Designing a minibinder against a Gammaproteobacteria pseudouridine synthase

The target is a pseudouridine synthase, or possibly one domain of it, from a Gammaproteobacteria bacterium.

Target sequence: MKTVLIEQITQEINALASALSCQGLWTQATPSAQQLASREPFCIDTMTFEQWLQWVFIPQLSDLLKQPSFNGLPNHSDIHPIADYLLAAYPQDTQAITATIKKIDELLNQFTPTAETNA

Starting binder sequence: GFEEIFEEFRRNYYDEEKLQRSARAFARYARENGMTLDSLASRVEVKAKDDEELKEGVKRLHRAVRELLQ

A model of the two together, with the target as the first chain:
Amino acid sequence: MKTVLIEQITQEINALASALSCQGLWTQATPSAQQLASREPFCIDTMTFEQWLQWVFIPQLSDLLKQPSFNGLPNHSDIHPIADYLLAAYPQDTQAITATIKKIDELLNQFTPTAETNA
Amino acid sequence: GFEEIFEEFRRNYYDEEKLQRSARAFARYARENGMTLDSLASRVEVKAKDDEELKEGVKRLHRAVRELLQ
């Protein structure tokens, strides 16, 4: 079960990178350390949403998937609403990008932690 | 729930003490519901998208909530 989900999330991460690249939104320009040190969600004050996807979201999620027991994976992922809102104004065809983000949310939300908190 | 906490924040974000109170309420909501900061922020940003006056308050809120969720 979890092995299949991990493979599916990995496939969707690769699809997200491909969708960004297909639309010319995957760049060689690495954000500065100051930009990456943003204290705002999505680094919204220092970079574009596609830069955040490429340089923060994808690398962080990929690293979490490699950790033993997948520590740090979110219990509730809801990135699609902001992606849908922000990318709607883009001149590019961002439909594959937003659809892939929605799928990543859905797959991550199937990672229910062991419910040991409610006796 | 989320909607009630957001409306309290919308009414009171001008007051620093009340903004911090809203940050504590959002942090508690996020912990109880297993939400990441980014997922919480996604909902807040979309909810606030048409209110230009709220934008700086939202930025301050996100910072305060992150400190509470560390």

Every structure and binding outcome described here is a computational prediction, not a measurement.

Round 1. Changing the binder's Met35 to Ser and Glu45 to Leu brings a large predicted gain. On helix 3, Glu45 touches only the target's Ile82, while Leu reaches Pro41 and Phe42 as well, plausibly because a nonpolar side chain suits that patch better than a carboxylate. In the loop, Ser35 keeps just a trace of Met's contact with the target's His76. The binder's Lys59 also gains a salt bridge to the target's Glu40. The credit cannot be divided, and both changes enter the running best.

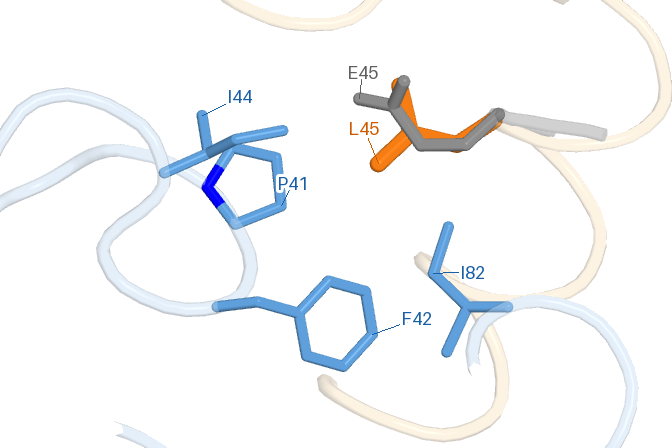
Glu45 to Leu beside the target's Pro41, Phe42 and Ile82, with the old side chain gray, the new one orange and target residues blue. These views use one predicted model apiece and draw its polar contacts as dashes; only those that persist from model to model count as bonds in the text.

Round 2. The binder's Asp38 goes to Glu and His62 to Ile, for a large predicted loss. Glu38, on helix 3, meets the same target residues as Asp, Phe42 and Trp52. On helix 4, Ile62 retains the target's Pro41 but gives up Glu40, which also loses its salt bridge to the binder's Lys59. Weaker contact with this target loop may be the cost, though neither change is isolated.

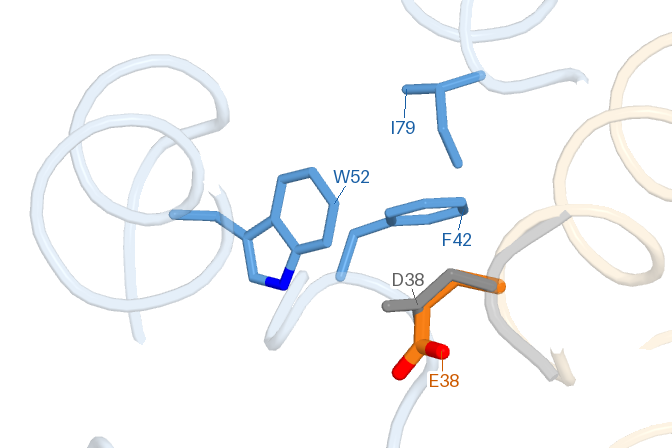
Asp38 to Glu, with the target's Phe42, Trp52 and Ile79.

Round 3. With Asp38 to Ser and Arg43 to Glu, both on the binder's helix 3, the predicted loss is large. The binder can no longer be placed reliably, so its new contacts are unknown. In the running best, Arg43 forms a salt bridge with the target's Asp78, and Glu would set one negative charge against another. That is a plausible cause, but shortening residue 38 beside the target's Phe42 and Trp52 may contribute.

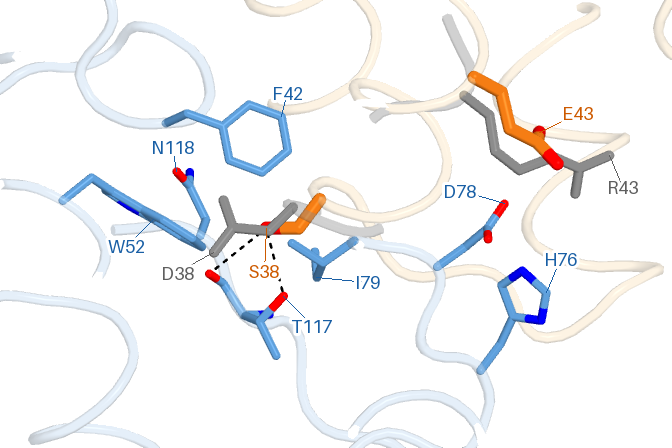
Asp38 to Ser and Arg43 to Glu, near the target's Phe42, Trp52 and Asp78.

Round 4. Changing the binder's His62 to Tyr yields a predicted gain. His lies against the target's Glu40 and Pro41, and Tyr extends that contact to Arg39. A longer aromatic side chain with a polar tip seems well matched to a loop that combines proline with charged residues. Although the binder's Leu45 slips off the target's Pro41, Tyr62 joins the running best.

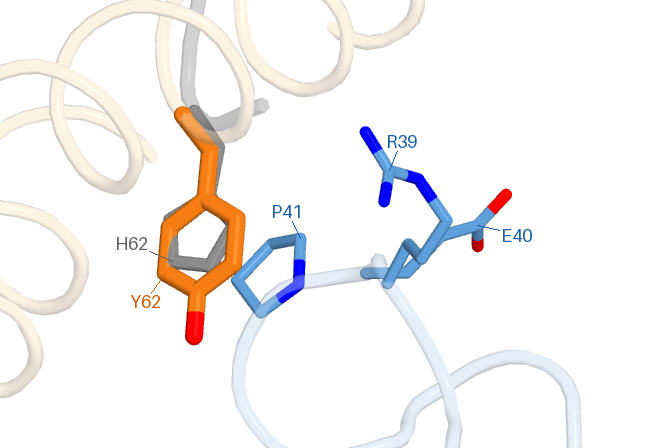
His62 to Tyr, with the target's Arg39, Glu40 and Pro41.

Round 5. Glu4 to Arg and Asp51 to Ser in the binder leave predicted binding about level. Residue 4, on helix 1, and residue 51, in a loop, have no lasting contact with the target before or after, which probably explains why their charges matter so little. Neither change is kept.

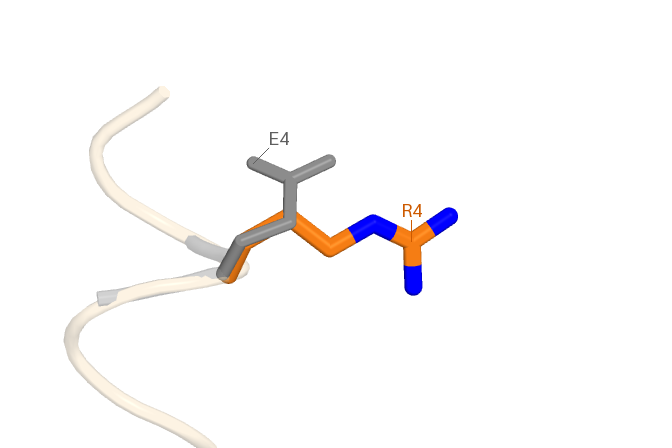
Glu4 to Arg, with no target residue near enough to be drawn.

Round 6. A change of the binder's Ser39 to Tyr produces a large predicted loss. On helix 3, Ser sits against the target's Ser77 and Asp78 and hydrogen-bonds to the Asp78 backbone. Tyr touches His76 and Asp78 without that bond, and the binder's Gly34 loses its backbone hydrogen bond to the target's Asn75. The ring is probably too bulky for a site where a short hydroxyl reaches the main chain.

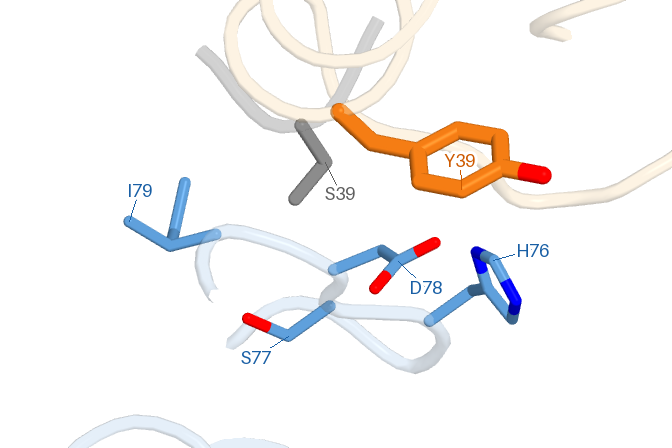
Ser39 to Tyr, with the target's His76, Ser77 and Asp78.

Round 7. The binder's Val46 becomes Leu and Tyr62 becomes Phe, and the predicted loss is large. Leu46, on helix 3, contacts the same target residues as Val: Pro81, Ile82 and Tyr85. Phe62 keeps the target's Pro41 but loses Arg39 and Glu40, suggesting that the hydroxyl helps hold the ring along the loop. The salt bridge from the binder's Arg43 to the target's Asp78 also disappears, and either change could be responsible.

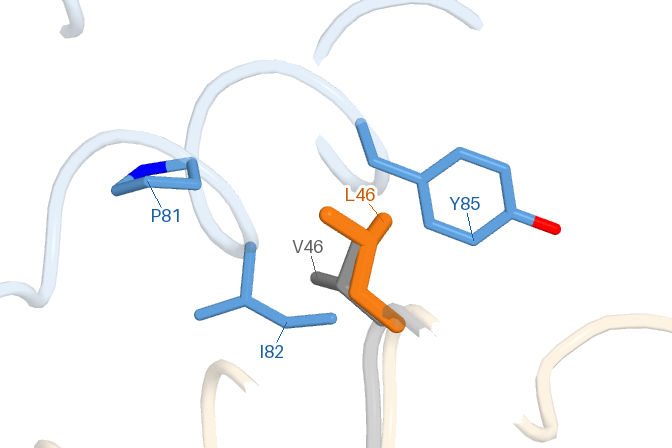
Val46 to Leu, with the target's Pro81, Ile82 and Tyr85.

Round 8. Taking the binder's Tyr62 to Trp causes a large predicted loss. Like Ile and Phe before it, Trp touches only the target's Pro41, leaving Arg39 and Glu40. Farther off, the binder's Gly34 and Ser35 lose contacts with the target's Asn75 and His76. This single change indicates that aromatic size is not enough, and that Tyr's shape and polar end probably matter.

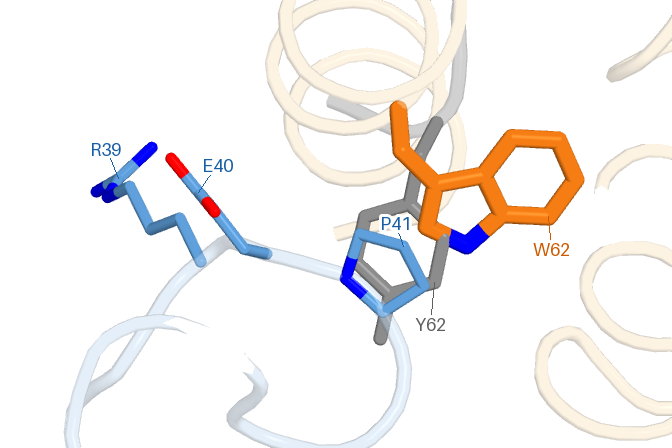
Tyr62 to Trp, with the target's Arg39, Glu40 and Pro41.

Round 9. Ser35 to Gln and Lys49 to Phe, both in binder loops, give a large predicted loss. Gln35 still touches the target's His76, and Phe49 adds the target's Ile44, Ile82 and Leu86 to the Tyr85 contact that Lys makes. These new contacts do not explain the result. The binder's Gly34 loses its bond to the target's Asn75, and the binder's Val46 leaves the target's Ile82, so the extra bulk may disturb the fit elsewhere.

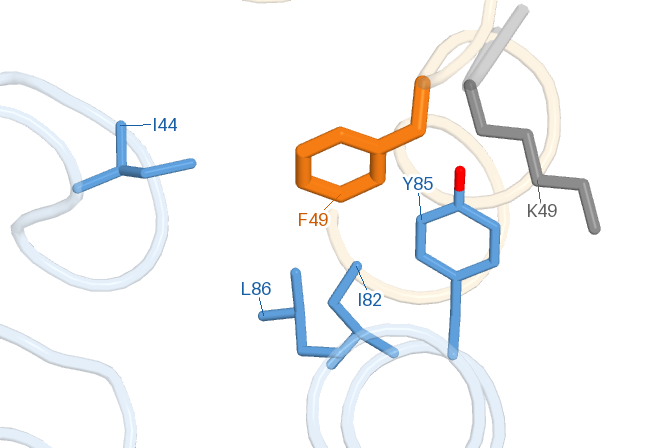
Lys49 to Phe, with the target's Ile44, Ile82, Tyr85 and Leu86.

Round 10. Changing the binder's Ala41 to Val and Arg43 to Ala leads to a large predicted loss. No dependable binding arrangement emerges. Ala41, on helix 3, rests against the target's Phe42, where a branched side chain may not fit, and Ala43 cannot replace Arg's salt bridge to the target's Asp78. Either could be enough.

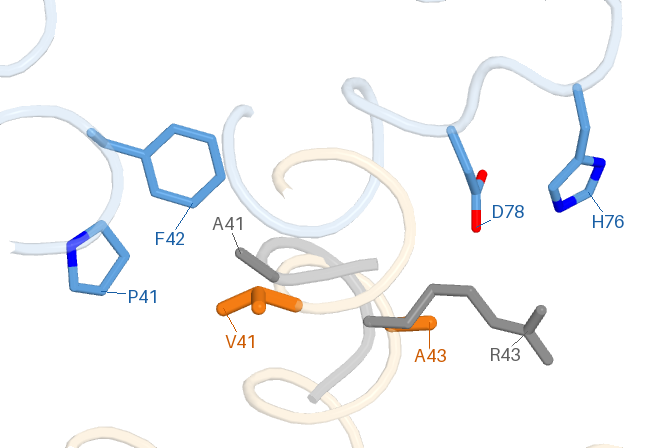
Ala41 to Val and Arg43 to Ala, near the target's Pro41, Phe42 and Asp78.

Round 11. The binder's Leu45 goes to Asn and Lys55 to Gly, with a large predicted loss. Asn45 keeps the target's Ile82 but loses Phe42, consistent with this patch preferring a nonpolar partner. Lys55 only grazes the target's Tyr85, a contact Gly gives up, but glycine could also loosen helix 4. On that helix, Lys59 loses its salt bridge to the target's Glu40.

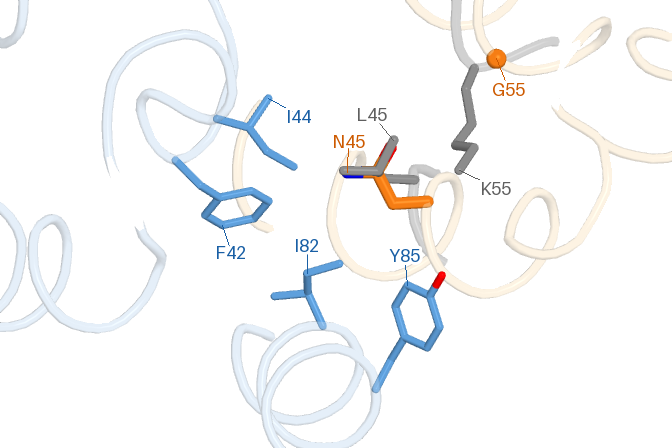
Leu45 to Asn and Lys55 to Gly, near the target's Phe42, Ile82 and Tyr85.

Round 12. Ala30 to Val and Arg63 to Gln in the binder earn a predicted gain. Residue 30, on helix 2, makes no steady contact with the target in either form. On helix 4, Arg63 places a positive charge near the target's Arg39, whereas neutral Gln keeps the contact and hydrogen-bonds to that residue's backbone. The binder's Ser35 also gains a bond to the backbone of the target's His76. Gln63 is the likelier contributor, though it is not tested alone, and both changes pass into the running best.

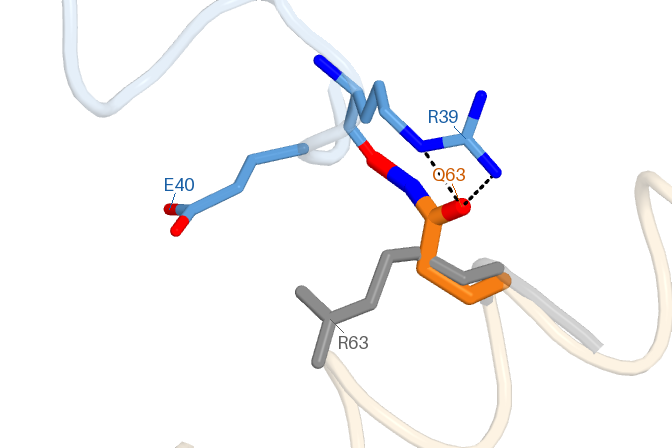
Arg63 to Gln, with the target's Arg39 and Glu40.

Round 13. Changing the binder's Arg66 to Lys makes no appreciable predicted difference. Arg66, on helix 4, lies near the like charge of the target's Arg39, while Lys only brushes the target's Ser38. Lys is still positive and adds little contact, which may be why the outcome is flat. Arg66 stays.

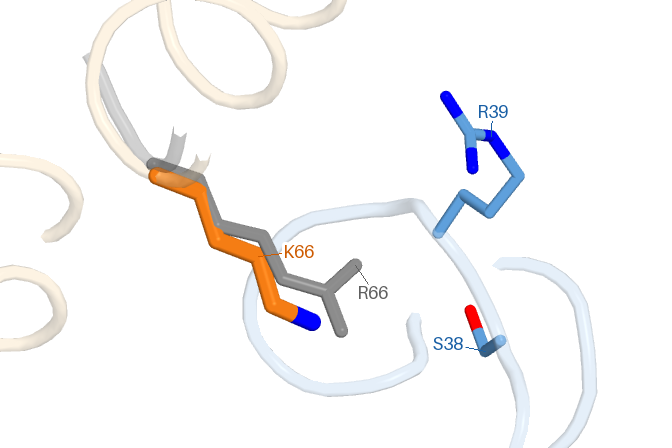
Arg66 to Lys, with the target's Ser38 and Arg39.

Round 14. With the binder's Asp38 changed to Tyr, predicted binding holds about steady. Asp touches the target's Phe42, whereas Tyr reaches the target's Trp52 and Gln60 and hydrogen-bonds to the latter. The position evidently has room for a ring, but the new contacts may merely offset the one given up. The running best keeps Asp38.

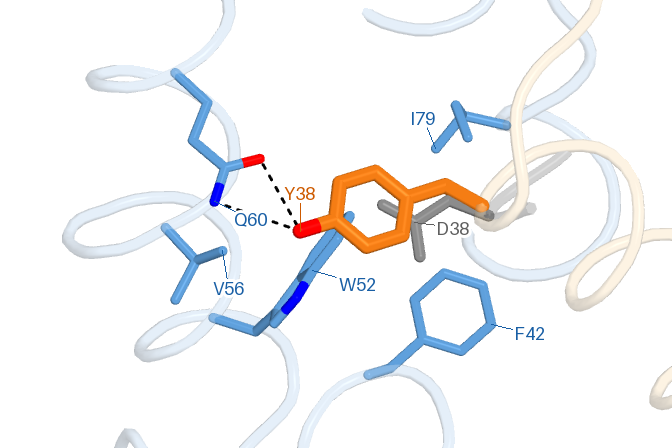
Asp38 to Tyr, with the target's Phe42, Trp52 and Gln60.

Round 15. A change of the binder's Ala41 to Pro, together with Lys49 to His, results in a large predicted loss. The position of the binder becomes uncertain. Proline lacks the backbone NH that a helix needs and may distort helix 3 just where Ala meets the target's Phe42. His49 could also disturb the contact Lys makes with the target's Tyr85.

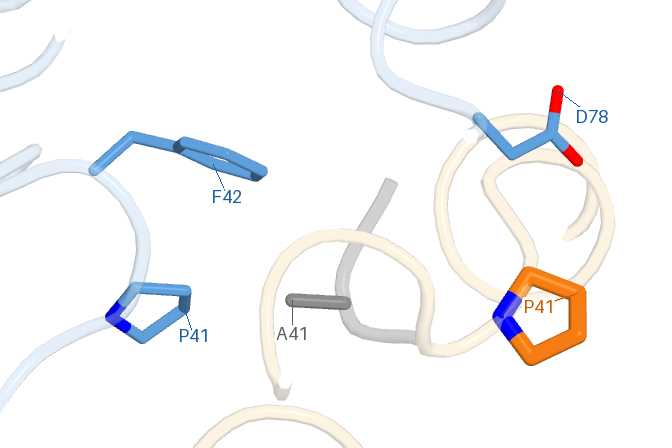
Ala41 to Pro, with the variant laid onto the earlier design's pose, near the target's Pro41, Phe42 and Asp78.

Round 16. The binder's Asp38 and Lys59 both become Leu, and a large predicted loss follows. Leu38 still meets the target's Phe42. Leu59 touches the target's Pro41 but forfeits the salt bridge to Glu40, and the binder's Gly34 and Ser35 lose their hydrogen bonds to the backbone at the target's Asn75 and His76. Since position 38 tolerates Tyr, losing Lys59 is the stronger suspect, though this remains an inference.

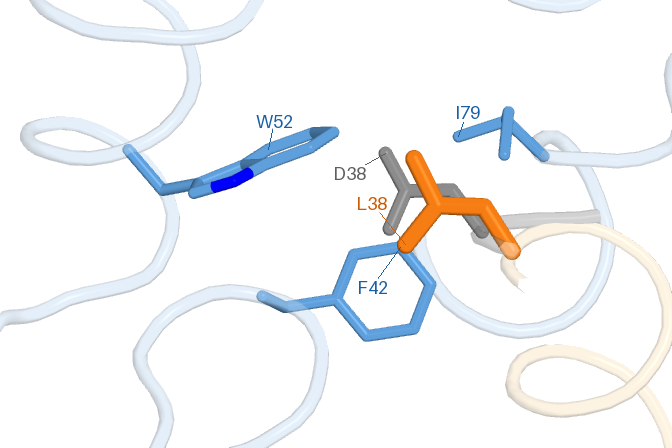
Asp38 to Leu, with the target's Phe42, Trp52 and Ile79.

Round 17. Gly34 to Leu and Ser39 to Arg in the binder incur a large predicted loss. The model finds no convincing placement for this variant. Gly34 makes backbone hydrogen bonds with the target's Asn75 and His76, and its loop may need a shape that only glycine adopts easily. Arg39 in the binder might seem a good partner for the target's Asp78, but like Tyr it is far bigger than the Ser it replaces.

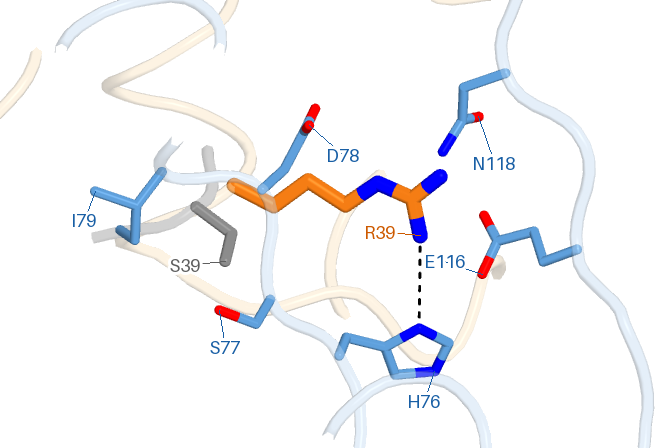
Ser39 to Arg, with the target's His76, Ser77 and Asp78.

Round 18. Changing the binder's Ser42 to Met and Arg66 to Trp gives a large predicted loss. The complex is too uncertain to read new contacts from. Ser42, on helix 3, hydrogen-bonds to the target's backbone at Asp78 and Ile82, and Met has no hydroxyl and needs more room. That seems the likelier problem, although Trp66 near the target's Arg39 cannot be cleared.

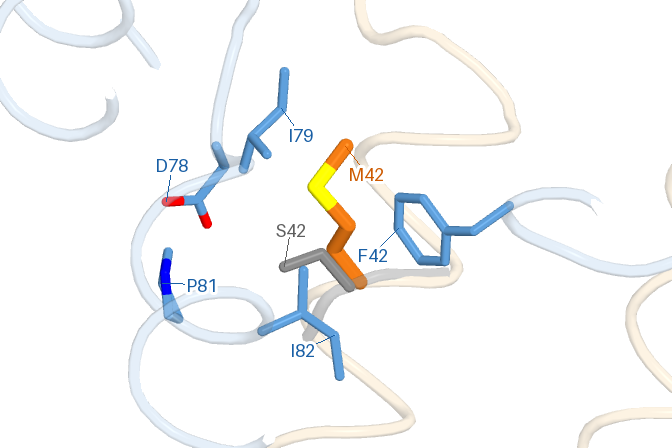
Ser42 to Met, with the target's Asp78, Pro81 and Ile82.

Round 19. The binder's Ser42 goes to Tyr and Arg43 to Gln, for a large predicted loss. Again no trustworthy arrangement appears. Tyr carries its hydroxyl too far out to be a likely substitute for Ser against the target's backbone, and neutral Gln cannot form the salt bridge to the target's Asp78. The two effects cannot be separated.

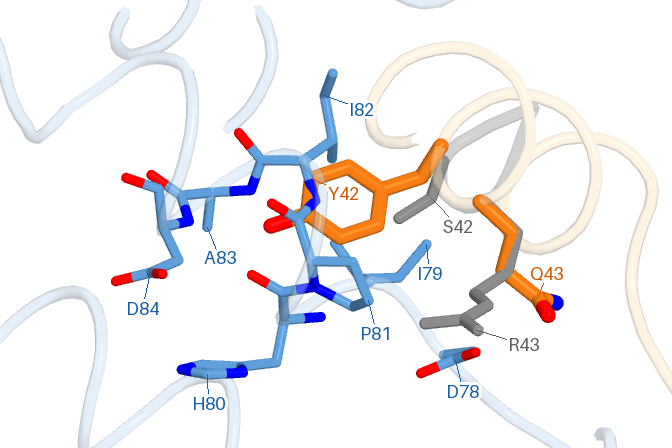
Ser42 to Tyr and Arg43 to Gln, with the variant laid onto the earlier design's pose, near the target's Asp78, Pro81 and Ile82.

The best design overall comes from round 12 and carries Ala30 to Val, Met35 to Ser, Glu45 to Leu, His62 to Tyr and Arg63 to Gln. It shows a large predicted gain over the start, and its interface is modelled with confidence.

Final binder sequence: GFEEIFEEFRRNYYDEEKLQRSARAFARYVRENGSTLDSLASRVLVKAKDDEELKEGVKRLYQAVRELLQ

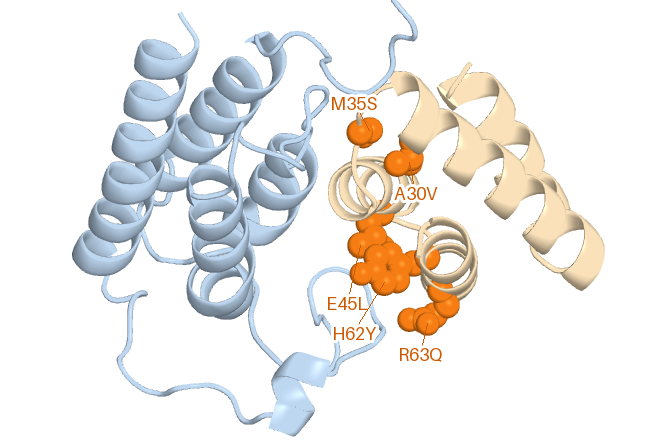
The whole final complex, with the target pale blue, the binder pale orange and side chains that differ from the start shown as orange spheres.

Along the target's stretch from Asn75 to Ile82, the predictions favor small binder residues that reach the backbone: Gly34, Ser35, Ser39 and Ser42. Against the target's Phe42, Pro81, Ile82 and Tyr85, they favor modest nonpolar side chains, the binder's Ala41, Leu45 and Val46. At the target's loop from Arg39 to Pro41, they favor Tyr at binder position 62 and, less certainly, neutral Gln at 63. The binder's Arg43 and Lys59 supply positive partners for the target's Asp78 and Glu40, while position 38 accepts either Asp or Tyr.

The predictions argue most directly against Tyr at binder position 39 and Trp at 62, each tested alone. Paired changes also counsel against enlarging Gly34, Ala41 or Ser42, putting proline in helix 3, making position 45 polar, or removing either salt bridge. Extra nonpolar contact brings no assured predicted gain, especially where the binder's hydrogen bonds to the target's backbone are lost along the way.